# Substitutions in a minibinder against GrpE

The target was GrpE from Balneolaceae, possibly a single domain of it; GrpE is the nucleotide exchange factor of the chaperone DnaK. The site was a largely helical surface, with nonpolar side chains in the middle and charged ones around them.

Target sequence: MSKNEDKQVVDEREETLQETDDTELLKEQQELINEKMQQIEELKDEIQTVKETQLRKAAEMENMRKRLERERKLTFENAKRNAVEAFLPVNDDLRRTLKAMEEAEAEPVYLDGIQMVANKFDDVLQRYGVERIDEDGVPFDVDLHDAMLRQKSEDDSVESGTVLQVLENGYRIGDKTIRHAKVIVSE

Starting binder, 66 residues: SEDFEDLTEDEREELEEEEFEEFLEFMRENFSEALERLKIYEKRTGGDDPELAAVIKSMEKMLKLL

A model of the two together, with the target as the first chain:
């Protein structure tokens, strides 16, 4: 009886000491797991922050690109408008001269050559999106027309505020008027 | 155009500046041709038209500014 008890006590002590050592190792492993899990969560948060920053930066870059493209196009359209404005008085002089040459019965060799250059100017204006404001029978529009004279229409069916005659052509590029057409408007 | 999607911002600006310079040169060439023809006409008609002389001078002045 006592020998079995002594052997059992030794065995229980060895099991207890071995169990205590295994318990301490498991505790250390659990603490390491907890540290690694905390590090993983911190890294996940950092990755999420980087992803959000990258998405925000991409959106900001796209918005800036779109703004710069609009500003560039506007600057180019303004430069074209200014150039057309510089050429229009010269074109007016050229066409006035052509009319005077026709009235003076100038030789066709002079008229035809100058008329061809004037027609090339019209073609260039169309190519670069310049539209003439030269239509009569339309409602007066302060954005397109400058009323030089108001006149009662002989045709009673013509409404008041109608363009009766265009005295001098206007020009526009897109929505911007370069020169208003000078018109006679119905009363 | 999809052709412009691969260009840098500097390359796009350069192309647009070139297009605008081509526009100005094309306009200058057309008015220079008209001016030359008007000068020939002035010589052939005796040069006694002050309105024509004024137009020629105005065109010369404008072409110098461009």
């Amino acid at each position: 009886m006592s020998k079995n008890e002594d052997k059992q006590v030794v065995d229980e002590r060895e099991e207890t000491l071995q169990e205590t050592d295994d318990t301490e190792l498991l505790k250390e492993q659990q603490e390491l797991i907890n540290e690694k899990m905390q590090q993983i969560e911190e890294l996940k948060d950092e990755i999420q922050t980087v992803k959000e920053t990258q998405l925000r930066k991409a959106a900001e870059m796209e918005n800036m690109r779109k703004r710069l493209e609009r500003e560039r196009k506007l600057t180019f359209e303004n430069a074209k408008r200014n150039a057309v404005e510089a050429f229009l008085p010269v074109n007016d002089d050229l066409r006035r001269t052509l009319k005077a040459m026709e009235e003076a019965e100038a030789e066709p060799v002079y008229l035809d050559g100058i008329q061809m250059v004037a027609n090339k100017f019209d073609d260039v204006l169309q190519r670069y999106g310049v539209e003439r404001i030269d239509e009569d029978g339309v409602p007066f529009d302060v954005d397109l027309h400058d009323a030089m004279l108001r006149q009662k229409s002989e045709d009673d069916s013509v409404e008041s505020g109608t363009v009766l005659q265009v005295l001098e052509n206007g020009y526009r590029i897109g929505d911007k008027t370069i020169r208003h057409a000078k018109v006679i408007v119905s009363e | 155009s999809e052709d412009f999607e691969d260009l840098t911002e500097d390359e796009r600006e350069e192309l647009e500046e070139e297009e605008f310079e081509e526009f100005l040169e094309f306009m200058r060439e057309n008015f220079s041709e008209a001016l030359e023809r008007l000068k020939i006409y002035e010589k052939r008609t005796g040069g006694d038209d002050p309105e024509l002389a004024a137009v020629i001078k105005s065109m010369e002045k404008m072409l110098k500014l461009l």

All structures and outcomes here reflect a prediction model's reading of the interface, and none was measured in a laboratory. Each design was made from and compared with the template, the best binder up to that point. Residues named below with numbers up to 66 are the binder's, and higher numbers are the target's.

## Design 1

Glu16→Val/Leu38→Gly/Leu66→Met replaced a salt bridge to target Arg72 and contacts with Ile114 and Phe87, respectively. The design scored below the template and had no reliable pose. Losing the charge pair may have hurt, as may placing flexible glycine in a helix.

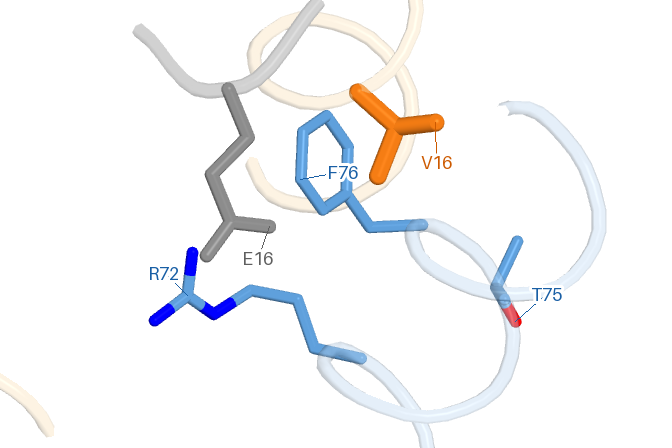
Glu16→Val near Arg72 and Phe76, with the old side chain gray, the new one orange and target residues blue. Each close-up shows one of several predicted models, with close polar atoms joined by dashes; the text goes by what most predictions agree on, which may be fewer bonds.

## Design 2

In Arg12→Glu/Arg37→Phe, Arg12 had no consistent target contact, while Arg37 lay against Gly113 and Ile114. The score was essentially unchanged. Glu12 found no steady partner and Phe37 covered the same patch, suggesting that this contact did not need a charge.

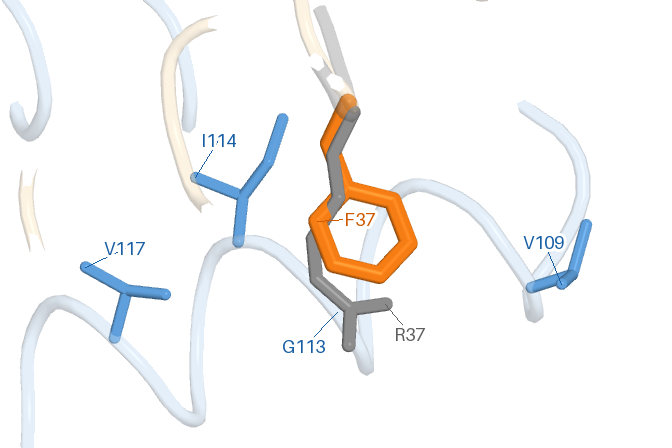
Arg37→Phe beside target Gly113 and Ile114.

## Design 3

Arg12→Lys/Phe20→Leu changed the same unengaged arginine and a ring resting on target Phe76, Ala79 and Lys80. This design was far superior by the score and became the template. Leu20 touched only Ala79, and Lys12 met Arg72 despite their like charges. Elsewhere, Glu9 formed a salt bridge with Arg72, Phe23 reached Ala83, and Asn30 hydrogen-bonded to the Val117 backbone. A smaller residue at 20 may have let the long second helix settle better, though neither substitution was tested alone.

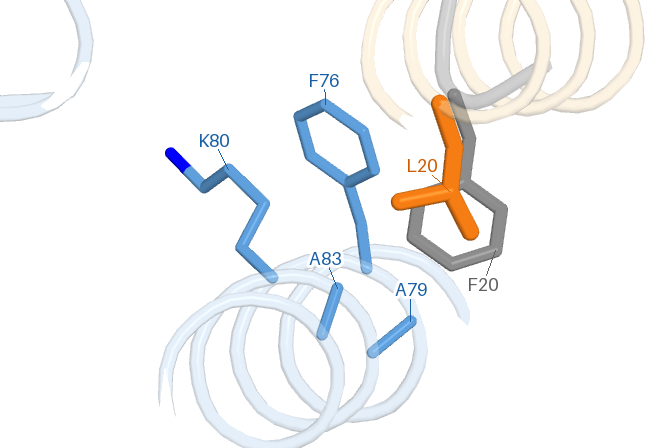
Phe20→Leu with target Phe76, Ala79, Lys80 and Ala83.

## Design 4

Glu9→Ile/Leu20→Glu altered a glutamate that paired with target Arg72 near Glu69, and the leucine on Ala79. The result fell far below the template, with no dependable placement on the target. Pressing a carboxylate against nonpolar Ala79 was a plausible cause.

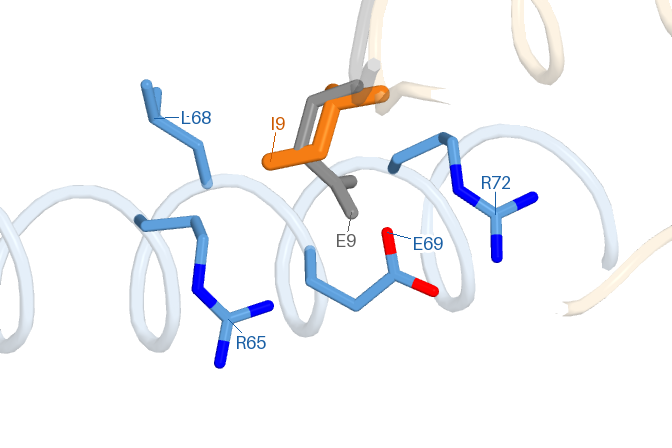
Glu9→Ile near target Leu68, Glu69 and Arg72.

## Design 5

Glu16→Ser/Glu19→Tyr/Ile40→Val changed three residues of the second helix. Glu16 paired with target Arg72 and touched Phe76, Glu19 met Phe76 and Tyr128, and Ile40 grazed Tyr110. By the score the design was far inferior, and its position was uncertain. Serine was perhaps too short to replace the contacts of Glu16.

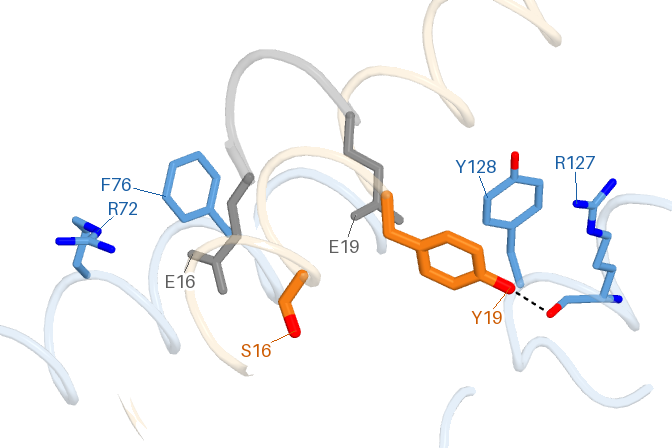
Glu19→Tyr and Glu16→Ser with target Arg72, Phe76 and Tyr128.

## Design 6

In Lys12→Arg/Ala34→Arg/Leu38→Phe, the lysine had touched target Arg72, the alanine Leu94 and Val117, and the leucine Thr97 and Ile114. The design scored far below the template and lacked a trustworthy pose. Larger side chains at 34 and 38, one of them charged, probably crowded this nonpolar patch.

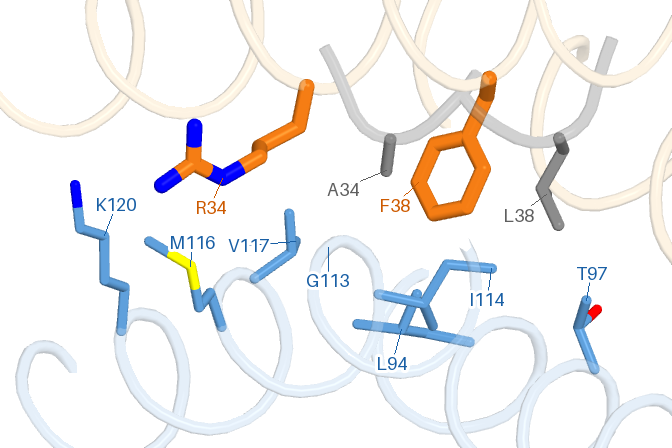
Leu38→Phe and Ala34→Arg among target Leu94, Thr97, Ile114 and Val117.

## Design 7

Phe23→Ile/Arg28→Ala/Glu33→Gln replaced a ring on target Ala83, Val124 and Tyr128, an arginine on Phe87 and a glutamate on Val117. The outcome was far inferior by the score. Ile23 touched Lys80 and Tyr128, Ala28 hardly reached Phe87, and Gln33 had no steady contact. The Asn30 hydrogen bond also disappeared, so the cost may have come from several small losses.

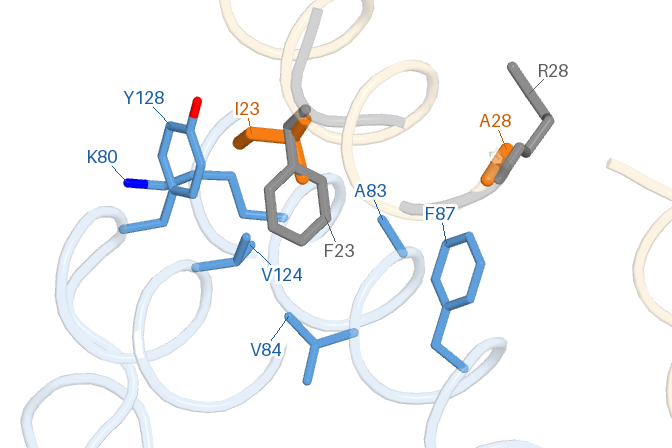
Phe23→Ile and Arg28→Ala with target Lys80, Ala83, Phe87 and Tyr128.

## Design 8

Phe23→Leu changed only the ring that lay on target Ala83, Val124 and Tyr128. It scored above the template and was carried forward. Leu23 kept just Tyr128, while binder Phe26 gained Lys120 and Met27 traded Val124 for Ala83. Leucine, smaller and well suited to a helix, may have given its neighbors room to fit.

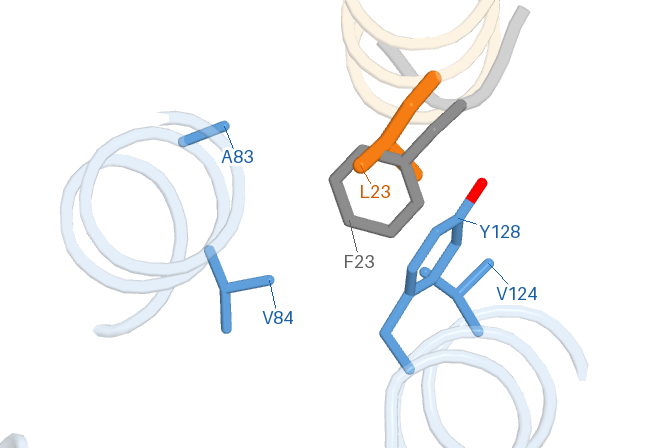
Phe23→Leu beside target Ala83, Val124 and Tyr128.

## Design 9

Glu9→Leu removed the charge that paired with target Arg72 but sat close to Glu69. The design scored level with the template, which was retained. Leu9 lay against Leu68 and Arg72, and Lys12 gained a salt bridge to Glu69. These contacts apparently offset the lost pair.

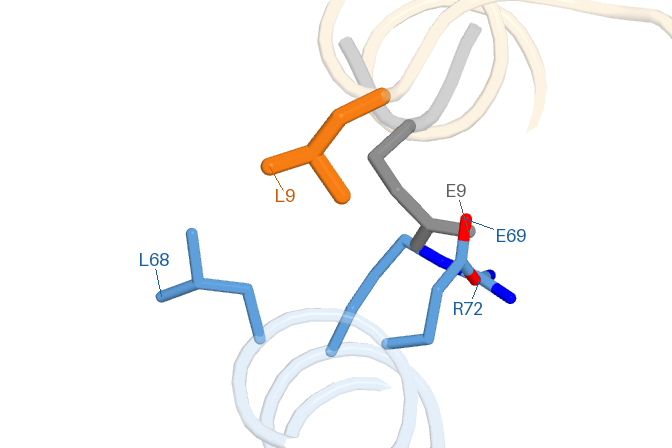
Glu9→Leu with target Leu68, Glu69 and Arg72.

## Design 10

Glu19→Tyr replaced a side chain that now touched only target Phe76. The score hardly moved. Tyr19 reached both Phe76 and Tyr128, without evident benefit. This tolerance suggested that design 5 had suffered from its other substitutions, although its template differed.

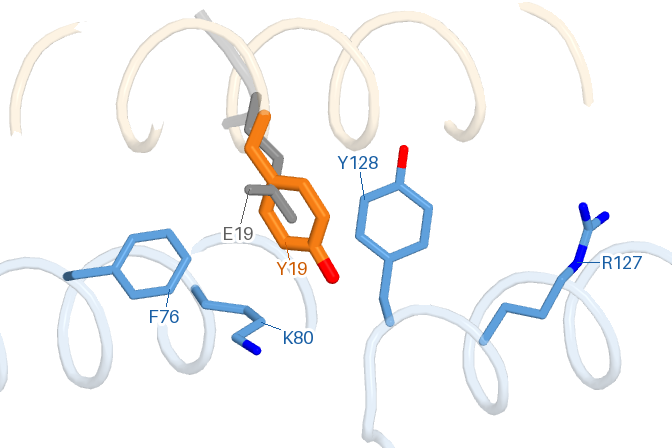
Glu19→Tyr near target Phe76 and Tyr128.

## Design 11

Glu9→Leu/Phe26→Glu/Asn30→Val revisited the partner of target Arg72 and changed two central residues. Phe26 had rested on Lys120 and Val124; Asn30 had touched Val117 and Lys120 and hydrogen-bonded to the Val117 backbone. Superior by the score, this design became the template.

Glu26 lay along Val124 and Tyr128, forming a salt bridge with Arg127 and a hydrogen bond with Tyr128. Val30 met Lys120 and Phe121, Leu9 again covered Leu68 and Arg72, and Glu33 paired with Lys120. Since Leu9 alone had been neutral, the gain probably involved position 26, 30 or both, with an acid suiting the basic rim and valine the nonpolar surface beside it.

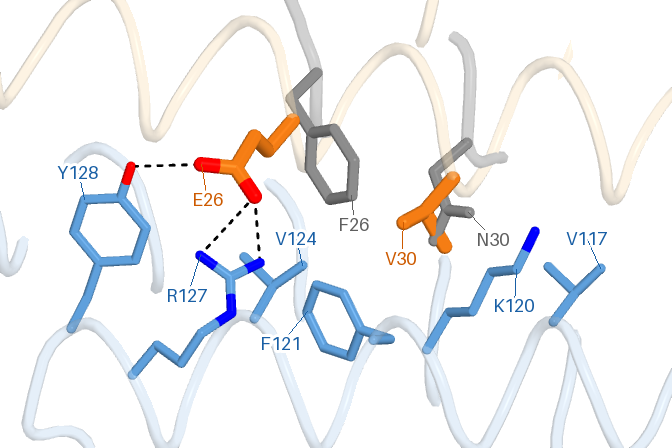
Asn30→Val and Phe26→Glu with target Lys120, Phe121, Arg127 and Tyr128.

## Design 12

Glu16→Arg/Ile40→Ala/Arg44→Lys reversed the charge paired with target Arg72, trimmed a marginal contact with Tyr110, and replaced an arginine bonded to Glu107 and Tyr110. The design was comparable to the template by the score. Arg16 paired with Glu69 and touched Lys73 and Phe76, while binder Asp10 took over the salt bridge to Arg72. Ala40 remained marginal and Lys44 only leaned on Tyr110, so the polar bonds of Arg44 seemed dispensable here.

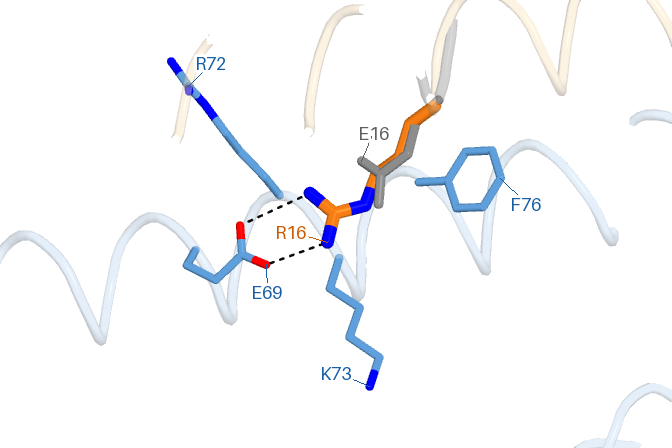
Glu16→Arg with target Glu69, Arg72, Lys73 and Phe76.

## Design 13

Glu16→Arg/Glu22→Asp combined the reversal opposite target Arg72 with the shortening of a glutamate that brushed Tyr128. It scored about even with the template. Asp22 stayed peripheral, Arg16 paired with Glu69, and Asp10 with Arg72. Offering both charges, this end of the site could apparently accept either at position 16.

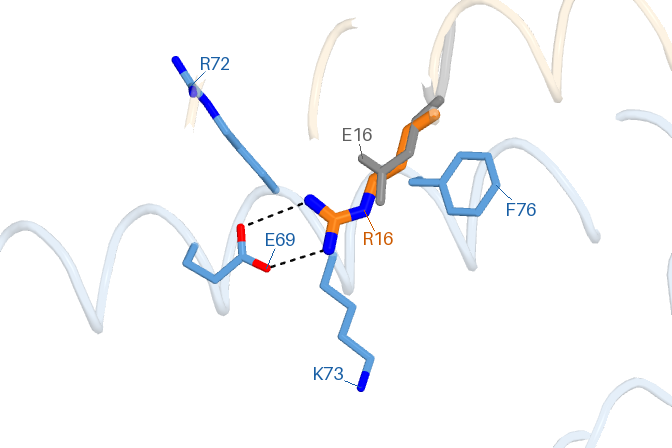
Glu16→Arg near target Glu69 and Arg72.

## Design 14

Glu16→Arg/Glu22→Asp/Ala54→His repeated those changes facing target Arg72 and Tyr128 and added one at a third-helix alanine with no steady contact. Again the score showed no real difference. The same salt bridges formed, and His54 stayed unengaged, which probably explained its lack of effect.

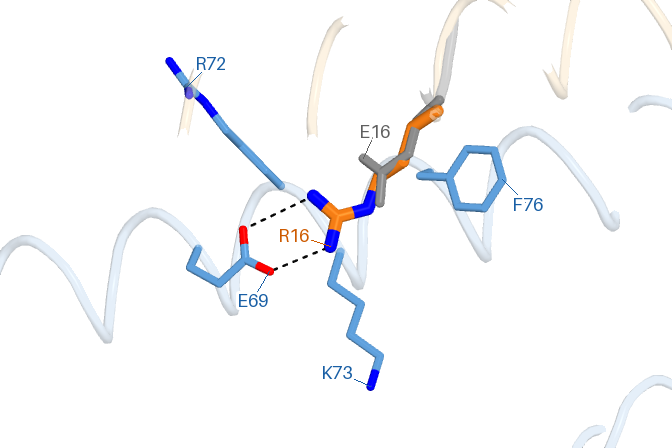
Glu16→Arg among target Glu69, Arg72, Lys73 and Phe76.

## Design 15

Glu19→Arg/Leu23→Ile/Glu26→Ile changed three residues touching target Tyr128. Glu19 also met Phe76 and paired with Lys80, and Glu26 met Val124 and paired with Arg127. The design landed far below the template. Arg19 kept only Phe76, Ile23 touched Lys80 and Tyr128, and Ile26 stayed on Val124 and Tyr128 without polar bonds. Losing both salt bridges and adding positive charge near a basic rim may have been responsible, as may the two β-branched residues, which favor helices less.

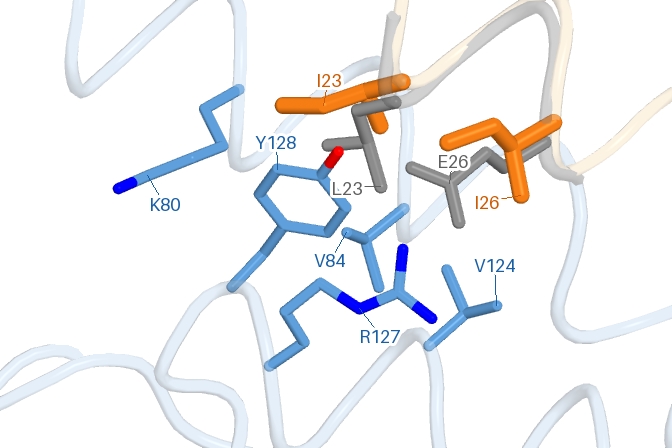
Glu26→Ile and Leu23→Ile with target Lys80, Val124, Arg127 and Tyr128.

## Design 16

Leu23→Phe/Val30→Lys restored the original ring at the contact with target Tyr128 and replaced the valine on Lys120 and Phe121. By the score it was far inferior. Phe23 spread across Ala83, Val84, Val124, Leu125 and Tyr128, but Leu24 and Met27 lost Ala83, and Glu26 lost its hydrogen bond. Lys30 left Phe121 and lay against Lys120 and Val124. The ring may have displaced its neighbors, consistent with design 8, and the two lysines may have repelled each other.

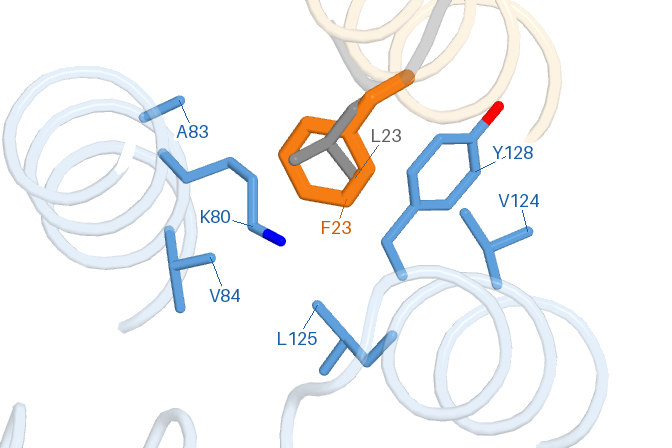
Leu23→Phe with target Ala83, Val84, Val124, Leu125 and Tyr128.

## Design 17

In Met27→Glu/Glu33→Asp/Arg44→Tyr, the methionine had nestled among target Ala83, Val84, Phe87 and Phe121. Glu33 had touched Val117 and paired with Lys120, and Arg44 had bonded to Glu107 and Tyr110. The design scored far below the template, and no convincing pose emerged. Burying a charge in the methionine's hydrophobic pocket was the likeliest cause, though it was not isolated.

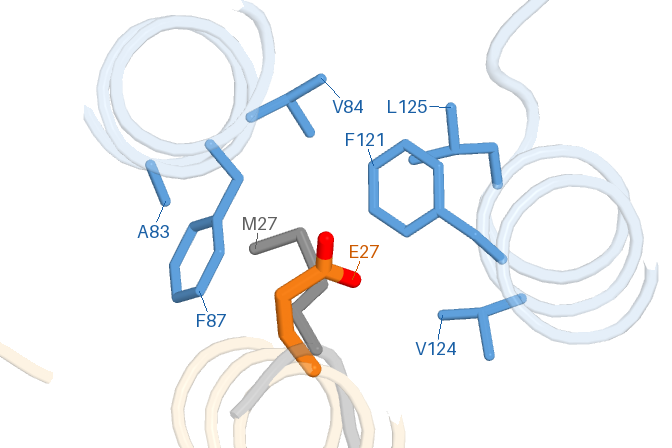
Met27→Glu laid onto the template's pose, with target Ala83, Val84, Phe87 and Phe121.

## Design 18

Glu19→Tyr/Asp49→Met replaced the glutamate on target Phe76, Lys80 and Tyr128, and a loop residue with no steady contact. The score stayed near the template's. Tyr19 kept all three partners and hydrogen-bonded to Lys80 and the Tyr128 backbone, while Met49 reached Ala100 and Met101. Met27 lost Ala83 and Val84, perhaps canceling these gains.

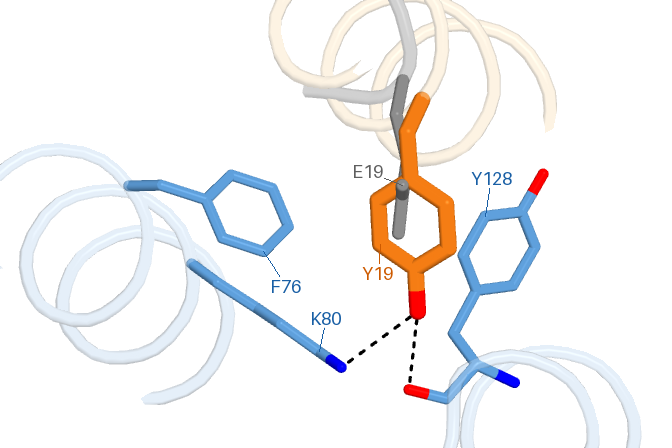
Glu19→Tyr with target Phe76, Lys80 and Tyr128.

## What the predictions favor

Design 11 was the best overall, scoring far above the starting binder with a confidently predicted interface. It carried Glu9→Leu/Arg12→Lys/Phe20→Leu/Phe23→Leu/Phe26→Glu/Asn30→Val.

Final binder: SEDFEDLTLDEKEELEEEELEELLEEMREVFSEALERLKIYEKRTGGDDPELAAVIKSMEKMLKLL

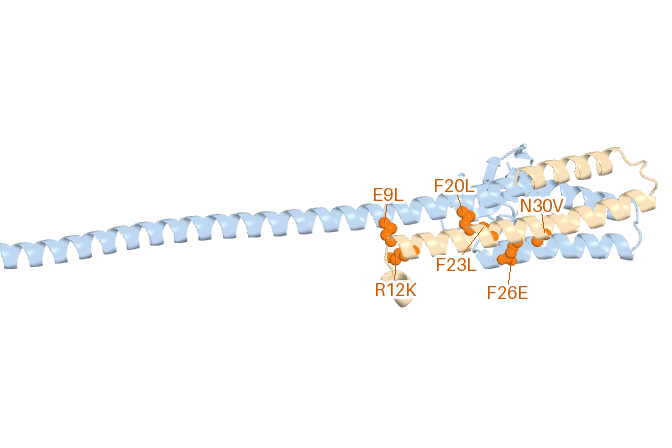
The final complex, with the target pale blue, the binder pale orange and side chains that differ from the start as orange spheres.

The predictions favored a long helix with a nonpolar center. Binder Met27 and Phe31 covered the surface around target Phe87 and Phe121, Val30 adjoined them, and Ala34 and Leu38 met Leu94 and Ile114. Farther along, Tyr41 lay on Met101 and Tyr110. Leucine was preferred to phenylalanine at 23 and, with less direct evidence, at 20, despite touching fewer residues.

At the rim, the best design placed glutamates at 19, 26 and 33 against target Lys80, Arg127 and Lys120, although tyrosine served equally at 19. Position 16 accepted a long side chain of either charge, and positions 9, 37 and 44 tolerated alternatives.

The changes to avoid, all inferred from combined substitutions, were charges at 20, 27, 30 or 34, a short side chain at 16, isoleucine at 23, glycine or a bulky ring at 38, and stripping the acids from the target's basic rim.